# Mutating a minibinder against an XRE family regulator

A tryptophan in a loop near the C terminus is the landmark of this site on the target, a bacterial XRE family transcriptional regulator. Every structure and binding outcome described here is computed, and none is measured.

Target sequence: MGNKYTVPLNVGAIRESCFRPADKWTPPTGDELRYLLENVLNLSQEGLARHVGVNGRTVRRWVNGESDIAYSVWCILCIDAGLPPIWK

Starting minibinder, 65 residues: MTPEEAIKLAKKLKKEGKKPSKEGPPIIWYEIDGEVAKQLAKEDLSDSETYNILITLAKTMEKLQ

A model of the two together, with the target as the first chain:
């Protein structure tokens, strides 16, 4: 099996610009976020809400593309997925 | 503010055993300014939610060791 933290890049499911320091970061789309949650982390939207301590409505807005996921939350998910800190 | 700055602050707060408060989070909020603070400010997040994110980030970083 390949390195876990390269999976989203290897299949092109999540744009490379989503894995950059904040000044060069592209916020992931709802589809890209859903991919990471479902295919990499096995984490439900409710599970994400509990994991980072935010309202479930906030997570639904991120997944539906109504607002961008907070960079800090995305950083948490990337580390959970096995990536090194993306802000470096 | 950068994620590194947020992690450092969250680790400090964790070591001190502090819980979210209005006196703490507003000061921390100003020091997290930048893309992190900008994204958090767009969300209707309470001081407790902001604190929870910072603490979770710190815990997550500890797993890298």
């Amino acid at each position: 099996m390949g390195n876990k933290y390269t999976v989203p890049l290897n299949v092109g499911a999540i744009r490379e610009s989503c894995f950059r320091p904040a000044d060069k970061w592209t916020p992931p789309t709802g589809d890209e976020l859903r991919y990471l949650l479902e295919n990499v982390l096995n984490l439900s939207q409710e599970g994400l809400a509990r994991h980072v301590g935010v309202n479930g409505r906030t997570v639904r807005r991120w997944v539906n593309g109504e607002s961008d996921i907070a960079y800090s939350v995305w950083c948490i998910l990337c580390i959970d997925a096995g990536l090194p800190p993306i802000w470096k | 503010m950068t994620p590194e700055e947020a992690i450092k602050l969250a680790k400090k707060l964790k070591k001190e055993g502090k819980k979210p408060s209005k006196e703490g989070p507003p000061i921390i909020w100003y020091e997290i300014d930048g893309e992190v603070a900008k994204q958090l400010a767009k969300e209707d997040l309470s001081d407790s939610e902001t604190y929870n994110i910072l603490i979770t980030l710190a815990k997550t970083m500890e797993k890298l060791q």

The binder begins with helix 4 doing most of the work. Its E49 lies against target V54 and hydrogen bonds to the N55 backbone, while binder N52 meets target G53. Binder I53, T56, L57, T60, M61 and L64 cover a largely hydrophobic stretch of the target made up of H51, V52, V54, V73, I76, I79, P85 and that tryptophan, W87. Binder E35, in a loop, rests on target A22. Each mutant is built on, and compared with, the best design so far, the working design.

1. Swap in I32K, E35L and K63A and the binder ends up stronger in the prediction. Loop residue 35 leaves target A22 for W87, whose indole plausibly suits leucine better than a carboxylate. Binder K32 in helix 2 grazes W87 too, and position 63 has no steady contact before or after. Helix 4 gives up some packing on target P85 and W87. Leucine is the tempting explanation, but it is not isolated, and all three mutations carry forward.

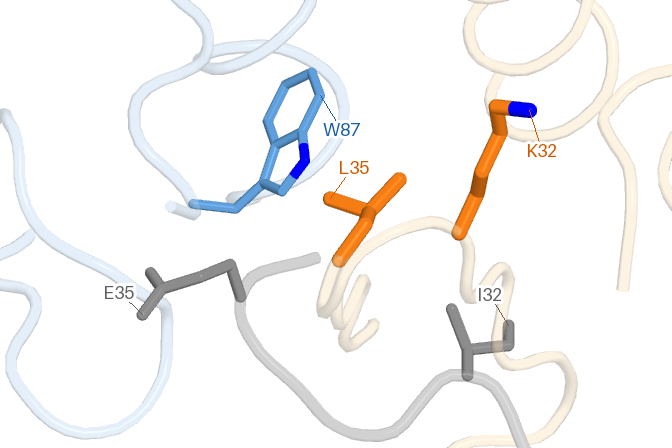
E35L and I32K near target W87, with old side chains gray, new ones orange and target residues blue. The close-ups each come from a single predicted structure, whose polar contacts are dashed; only those that persist from model to model count as bonds in the text.

2. The computed binding call for P26V is a gain. Neither residue at this helix 2 position holds a target contact, but binder L35 now also reaches target Y71. Replacing proline restores a backbone amide, which may let the helix settle differently. V26 joins the working design.

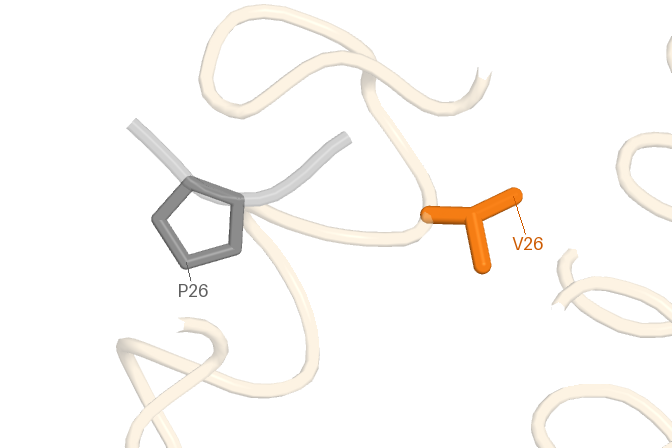
P26V, with no target residue close enough to draw.

3. The E49L, I53E mutant is predicted to leave the binder much less able to bind. Binder E49 had bonded to the target N55 backbone, and I53 had sat against target V54, S72 and V73; the mutant cannot be placed reliably. Losing a hydrogen bond and pushing charge between valines could both be costly. The working design stands.

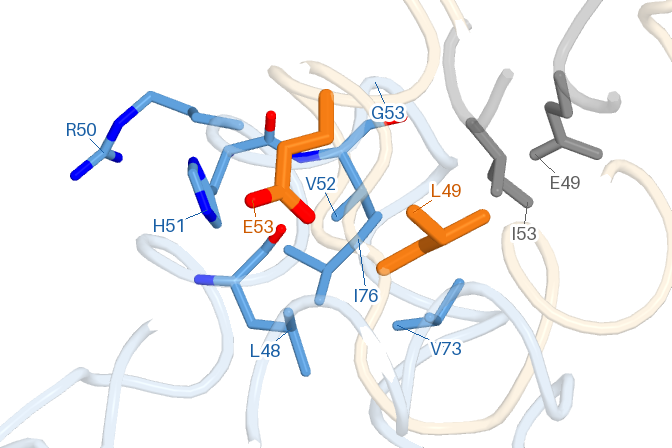
I53E and E49L laid onto the earlier pose, near target H51, V52, G53, V73 and I76.

4. With L35V and L40D, binding is expected to stay about level with the working design. The shorter valine loses target W87 and only brushes Y71, binder D40 in helix 3 gives up leucine's contact with target S72, and binder V36 leaves target A22. The contacts do not explain why this costs so little. Neither mutation is kept.

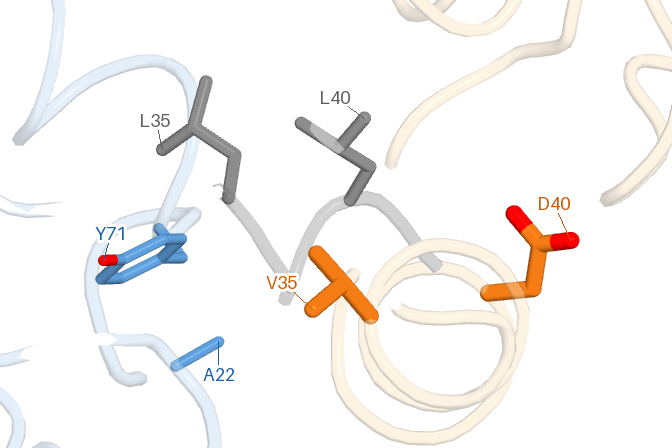
L35V and L40D, shown with target A22 and Y71.

5. Introduce G34V, K42R and D44L and the modelled binder is far weaker. Binder G34 had skimmed target W87, K42 had hydrogen bonded to the target D68 backbone, and D44 to target S67. No dependable pose emerges now. Leucine cannot replace aspartate's hydrogen bond, and valine may strain a glycine loop, but the causes cannot be separated. All three are dropped.

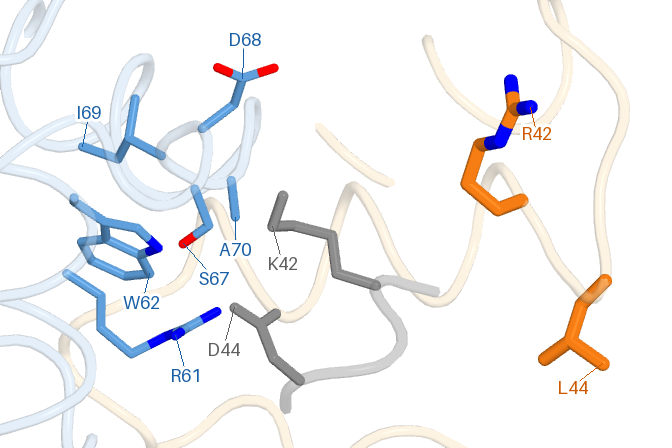
K42R and D44L laid onto the earlier pose, near target R61, W62, S67 and D68.

6. The prediction for L35V, V36L and L45A is a large loss of binding. These loop residues had touched, respectively, target Y71 and W87, target A22, and, lightly, the surface around target T58 and W62. Their new placement is uncertain. Since V35 is tolerated in mutant 4, I suspect the other two mutations, or the combination. None is retained.

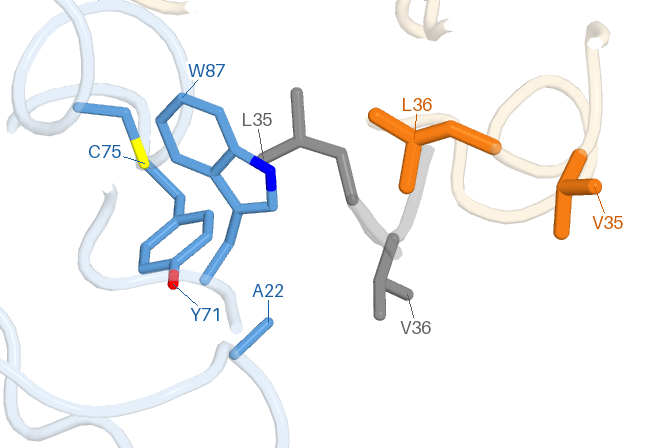
L35V and V36L laid onto the earlier pose, with target A22, Y71, C75 and W87.

7. The L35A, K42M, L45E mutant is expected to be much less able to bind. Binder A35 no longer reaches target Y71 or W87, M42 loses the bond to the target D68 backbone, and V36 leaves target A22. Binder E45 only skims target T58 and W62. Shrinking one hydrophobic side chain and charging another probably loosens these loops, and the mutant is set aside.

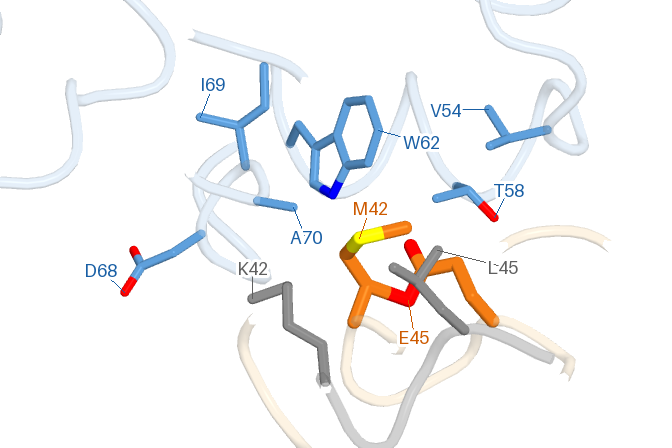
L45E and K42M among target V54, T58, W62, D68, I69 and A70.

8. Once E49S, N52S and M61L are in, predicted binding falls sharply. Binder S49 still meets target V54, but bonds to the backbone of G53 instead of N55. Binder S52 touches G53 without the hydrogen bond that asparagine makes in the working design, and L61 keeps target W87. Loop contacts with target Y71 and A22 also go. The serines may be too short to reproduce the polar network. The working design is unchanged.

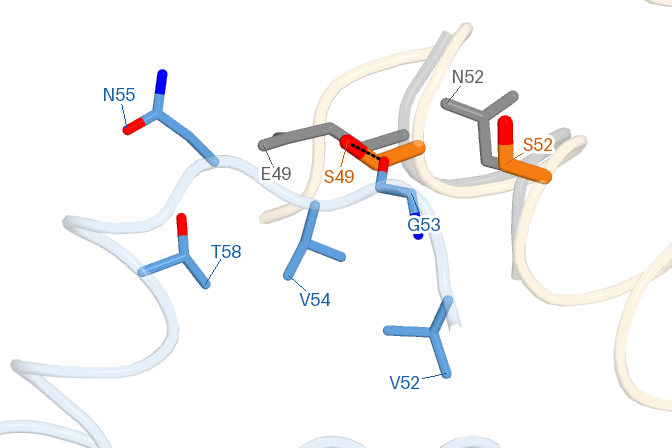
E49S and N52S beside target V52, G53, V54, N55 and T58.

9. Swap in L35I and E49R and the binder comes out far weaker in the calculation. There is no trustworthy pose to show what replaces the contacts of binder L35 with target Y71 and W87, or of E49 with target V54 and N55. Arginine reverses the charge and cannot accept a hydrogen bond as glutamate does, a likely cost, though isoleucine's branching may contribute. Both are discarded.

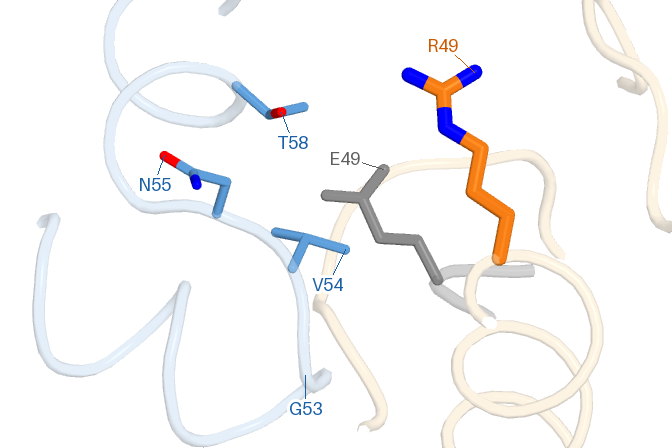
E49R laid onto the earlier pose, with target G53, V54, N55 and T58.

10. The modelled binding call for D33Q and T56Q is a gain. In helix 2, binder residue 33 surrenders its hydrogen bonds to target W87 and its salt bridge with K88, keeping a glancing touch on W87. Binder Q56 still lies against target H51, V52 and I76, without threonine's bond to the H51 backbone. These losses do not explain the improvement. Both glutamines carry forward.

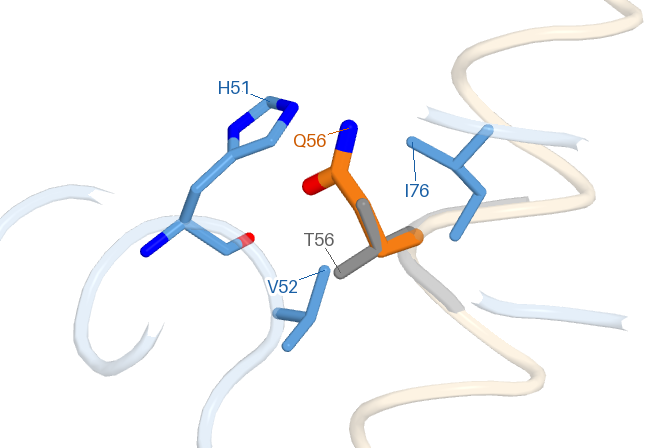
T56Q against target H51, V52 and I76.

11. The L9I, V36G mutant is predicted to be better able to bind. Position 9 in helix 1 stays off the interface. Binder G36 trades target A22 for light contact with Y71 and S72, and the L35 backbone gains a hydrogen bond to target S72, perhaps because glycine frees the loop. Binder L64 picks up target W87, while L35 and Q39 lose target Y71 and E43 loses target A70. Both mutations enter the working design, with the credit undivided.

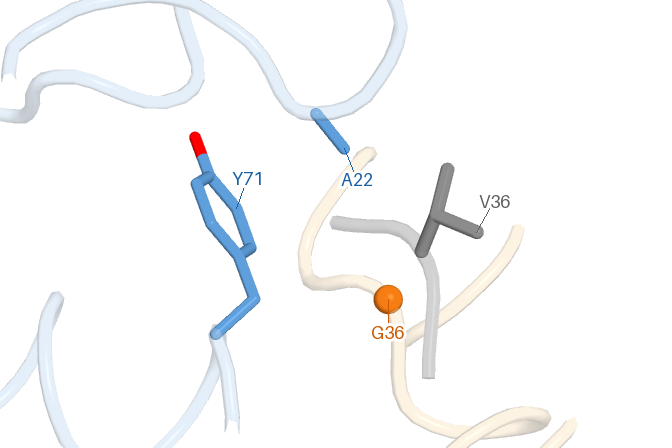
V36G, shown with target A22 and Y71.

12. With D44I and E49P, binding is expected to drop steeply. In the working design, binder D44 just reaches target R61, and E49 bonds to target T58 as well as the N55 backbone. The mutant has no reliable placement. Proline can make neither of those side-chain bonds and may distort helix 4, while isoleucine removes a charge near arginine. Neither stays.

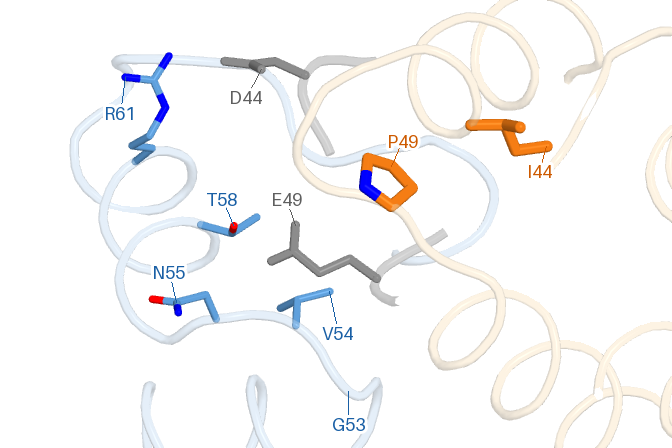
E49P and D44I laid onto the earlier pose, near target V54, N55, T58 and R61.

13. Put in E49S and Q56F and the predicted binder is much weaker. Its position is too uncertain to read contacts from. Serine probably cannot span target N55 and T58 as glutamate does, and phenylalanine may crowd target H51, V52 and I76, where glutamine fitted. E49S also appears in mutant 8, which is suggestive without isolating it. The pair is dropped.

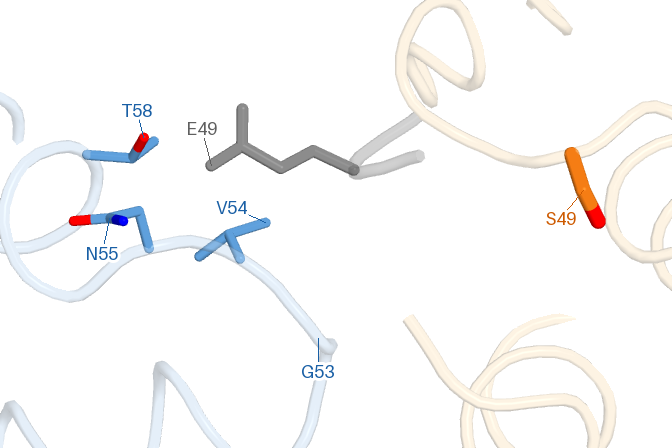
E49S laid onto the earlier pose, beside target G53, V54, N55 and T58.

14. The computed call for A41I is a large loss of binding. Neither side chain at this helix 3 position has a steady target contact, yet the pose shifts. Binder L35 loses target S72, C75 and W87, and binder P3 and E4 meet W87 instead. I infer that the extra bulk disturbs the binder's own packing. Alanine stays.

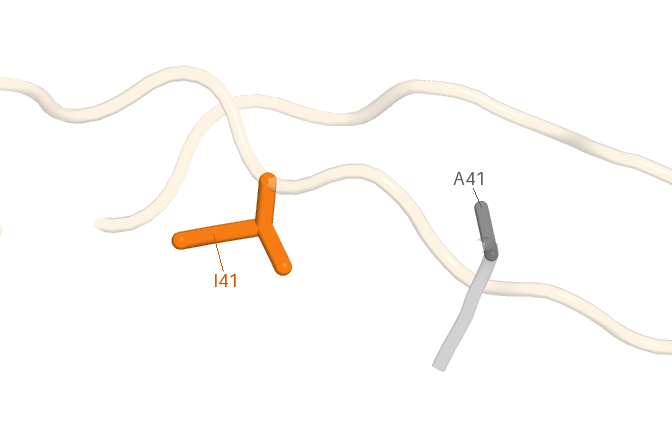
A41I, with no target residue near enough to show.

15. The Q33E, L40K, D44E mutant is expected to leave the binder far less able to bind. The original residues had touched target W87, S72 and R61, respectively, the first and last only lightly, and no convincing pose replaces that arrangement. Position 40 accepts aspartate in mutant 4, so losing leucine seems an insufficient reason; the added charges or the longer acid at 44 may matter. None is kept.

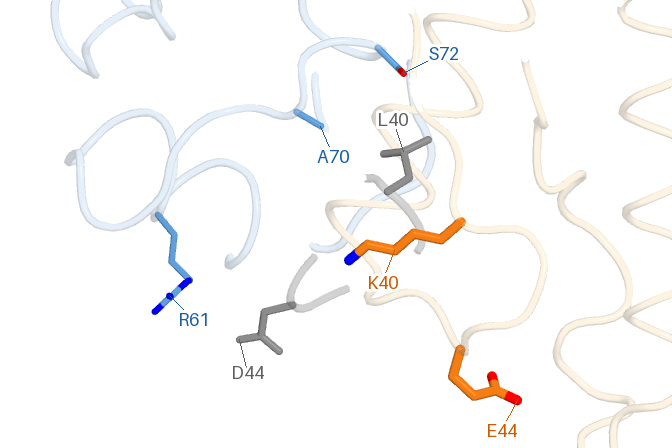
L40K and D44E laid onto the earlier pose, with target R61, A70 and S72.

16. Once Y30F, K42E and S46T are made, binding is expected to increase. These positions, in helix 2, helix 3 and the following loop, have no steady target contact before or after; binder K42 has already lost its bond to target D68. In the resulting model, binder D44 makes a salt bridge and a backbone hydrogen bond with target R61, so the effect may be indirect. All three are adopted.

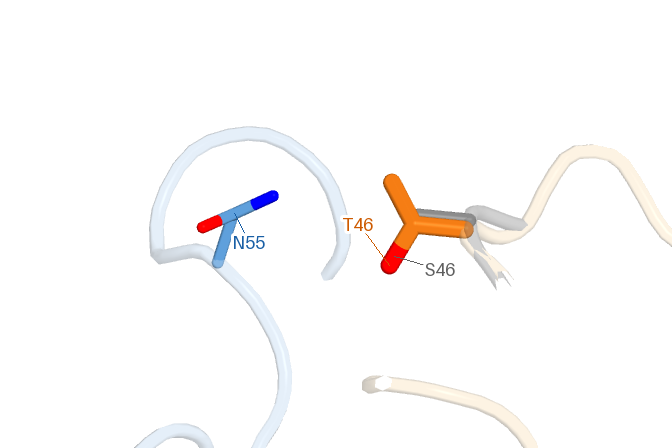
S46T, shown with target N55.

17. Swap in D44Y, E49T and L64I and the modelled binder ends up far weaker. The pose shifts, and each position loses its target partners: R61 for residue 44, V54, N55 and T58 for 49, and I79 and W87 for 64. Removing both carboxylates plausibly releases the polar end of the interface, although I64 may share the blame. The working design stands.

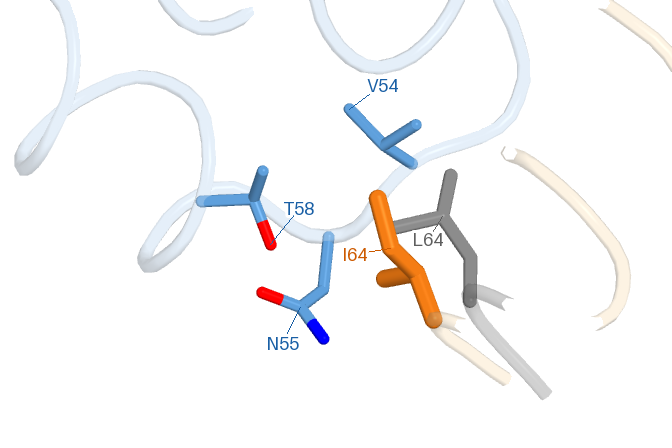
L64I with the old binder laid onto the new pose, near target V54, N55 and T58.

The best design overall is mutant 16, predicted to bind far better than the start. It carries L9I, P26V, Y30F, I32K, D33Q, E35L, V36G, K42E, S46T, T56Q and K63A.

Final sequence: MTPEEAIKIAKKLKKEGKKPSKEGPVIIWFEKQGLGAKQLAEEDLTDSETYNILIQLAKTMEALQ

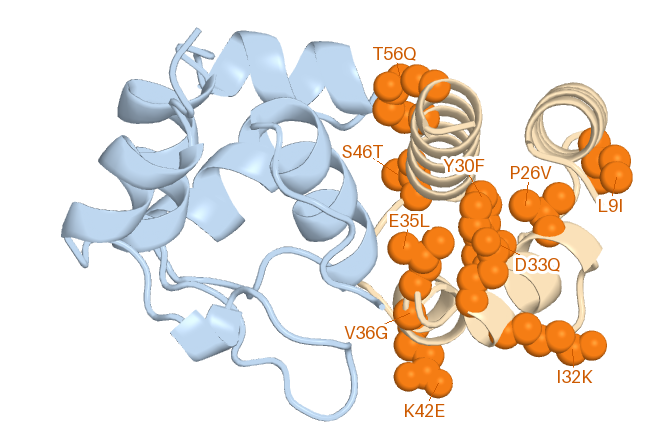
The final complex, with the target pale blue, the binder pale orange and side chains that differ from the start as orange spheres.

Against this target, the predictions favor a helix with a mostly hydrophobic face and a polar end. Binder I53, L57, T60, M61 and L64 cover target V54, V73, I76, I79 and W87, with glutamine at 56 lying along target H51, V52 and I76. At the polar end, they favor glutamate at 49 for target N55 and T58, asparagine at 52 for the target G53 backbone, and aspartate at loop position 44 for target R61. In the other contacting loop, they favor leucine at 35 against target C75 and W87, with its backbone bonded to target S72 and a glycine following it.

The predictions argue against bulk at binder position 41 and, less directly, against charge at 53 or replacing E49 or D44. Every mutant that alters either acid fares much worse, though each carries other mutations too. Positions off the interface also count, as P26V and A41I show, so the favored binder is probably one whose own fold presents the helix and both loops to the target together.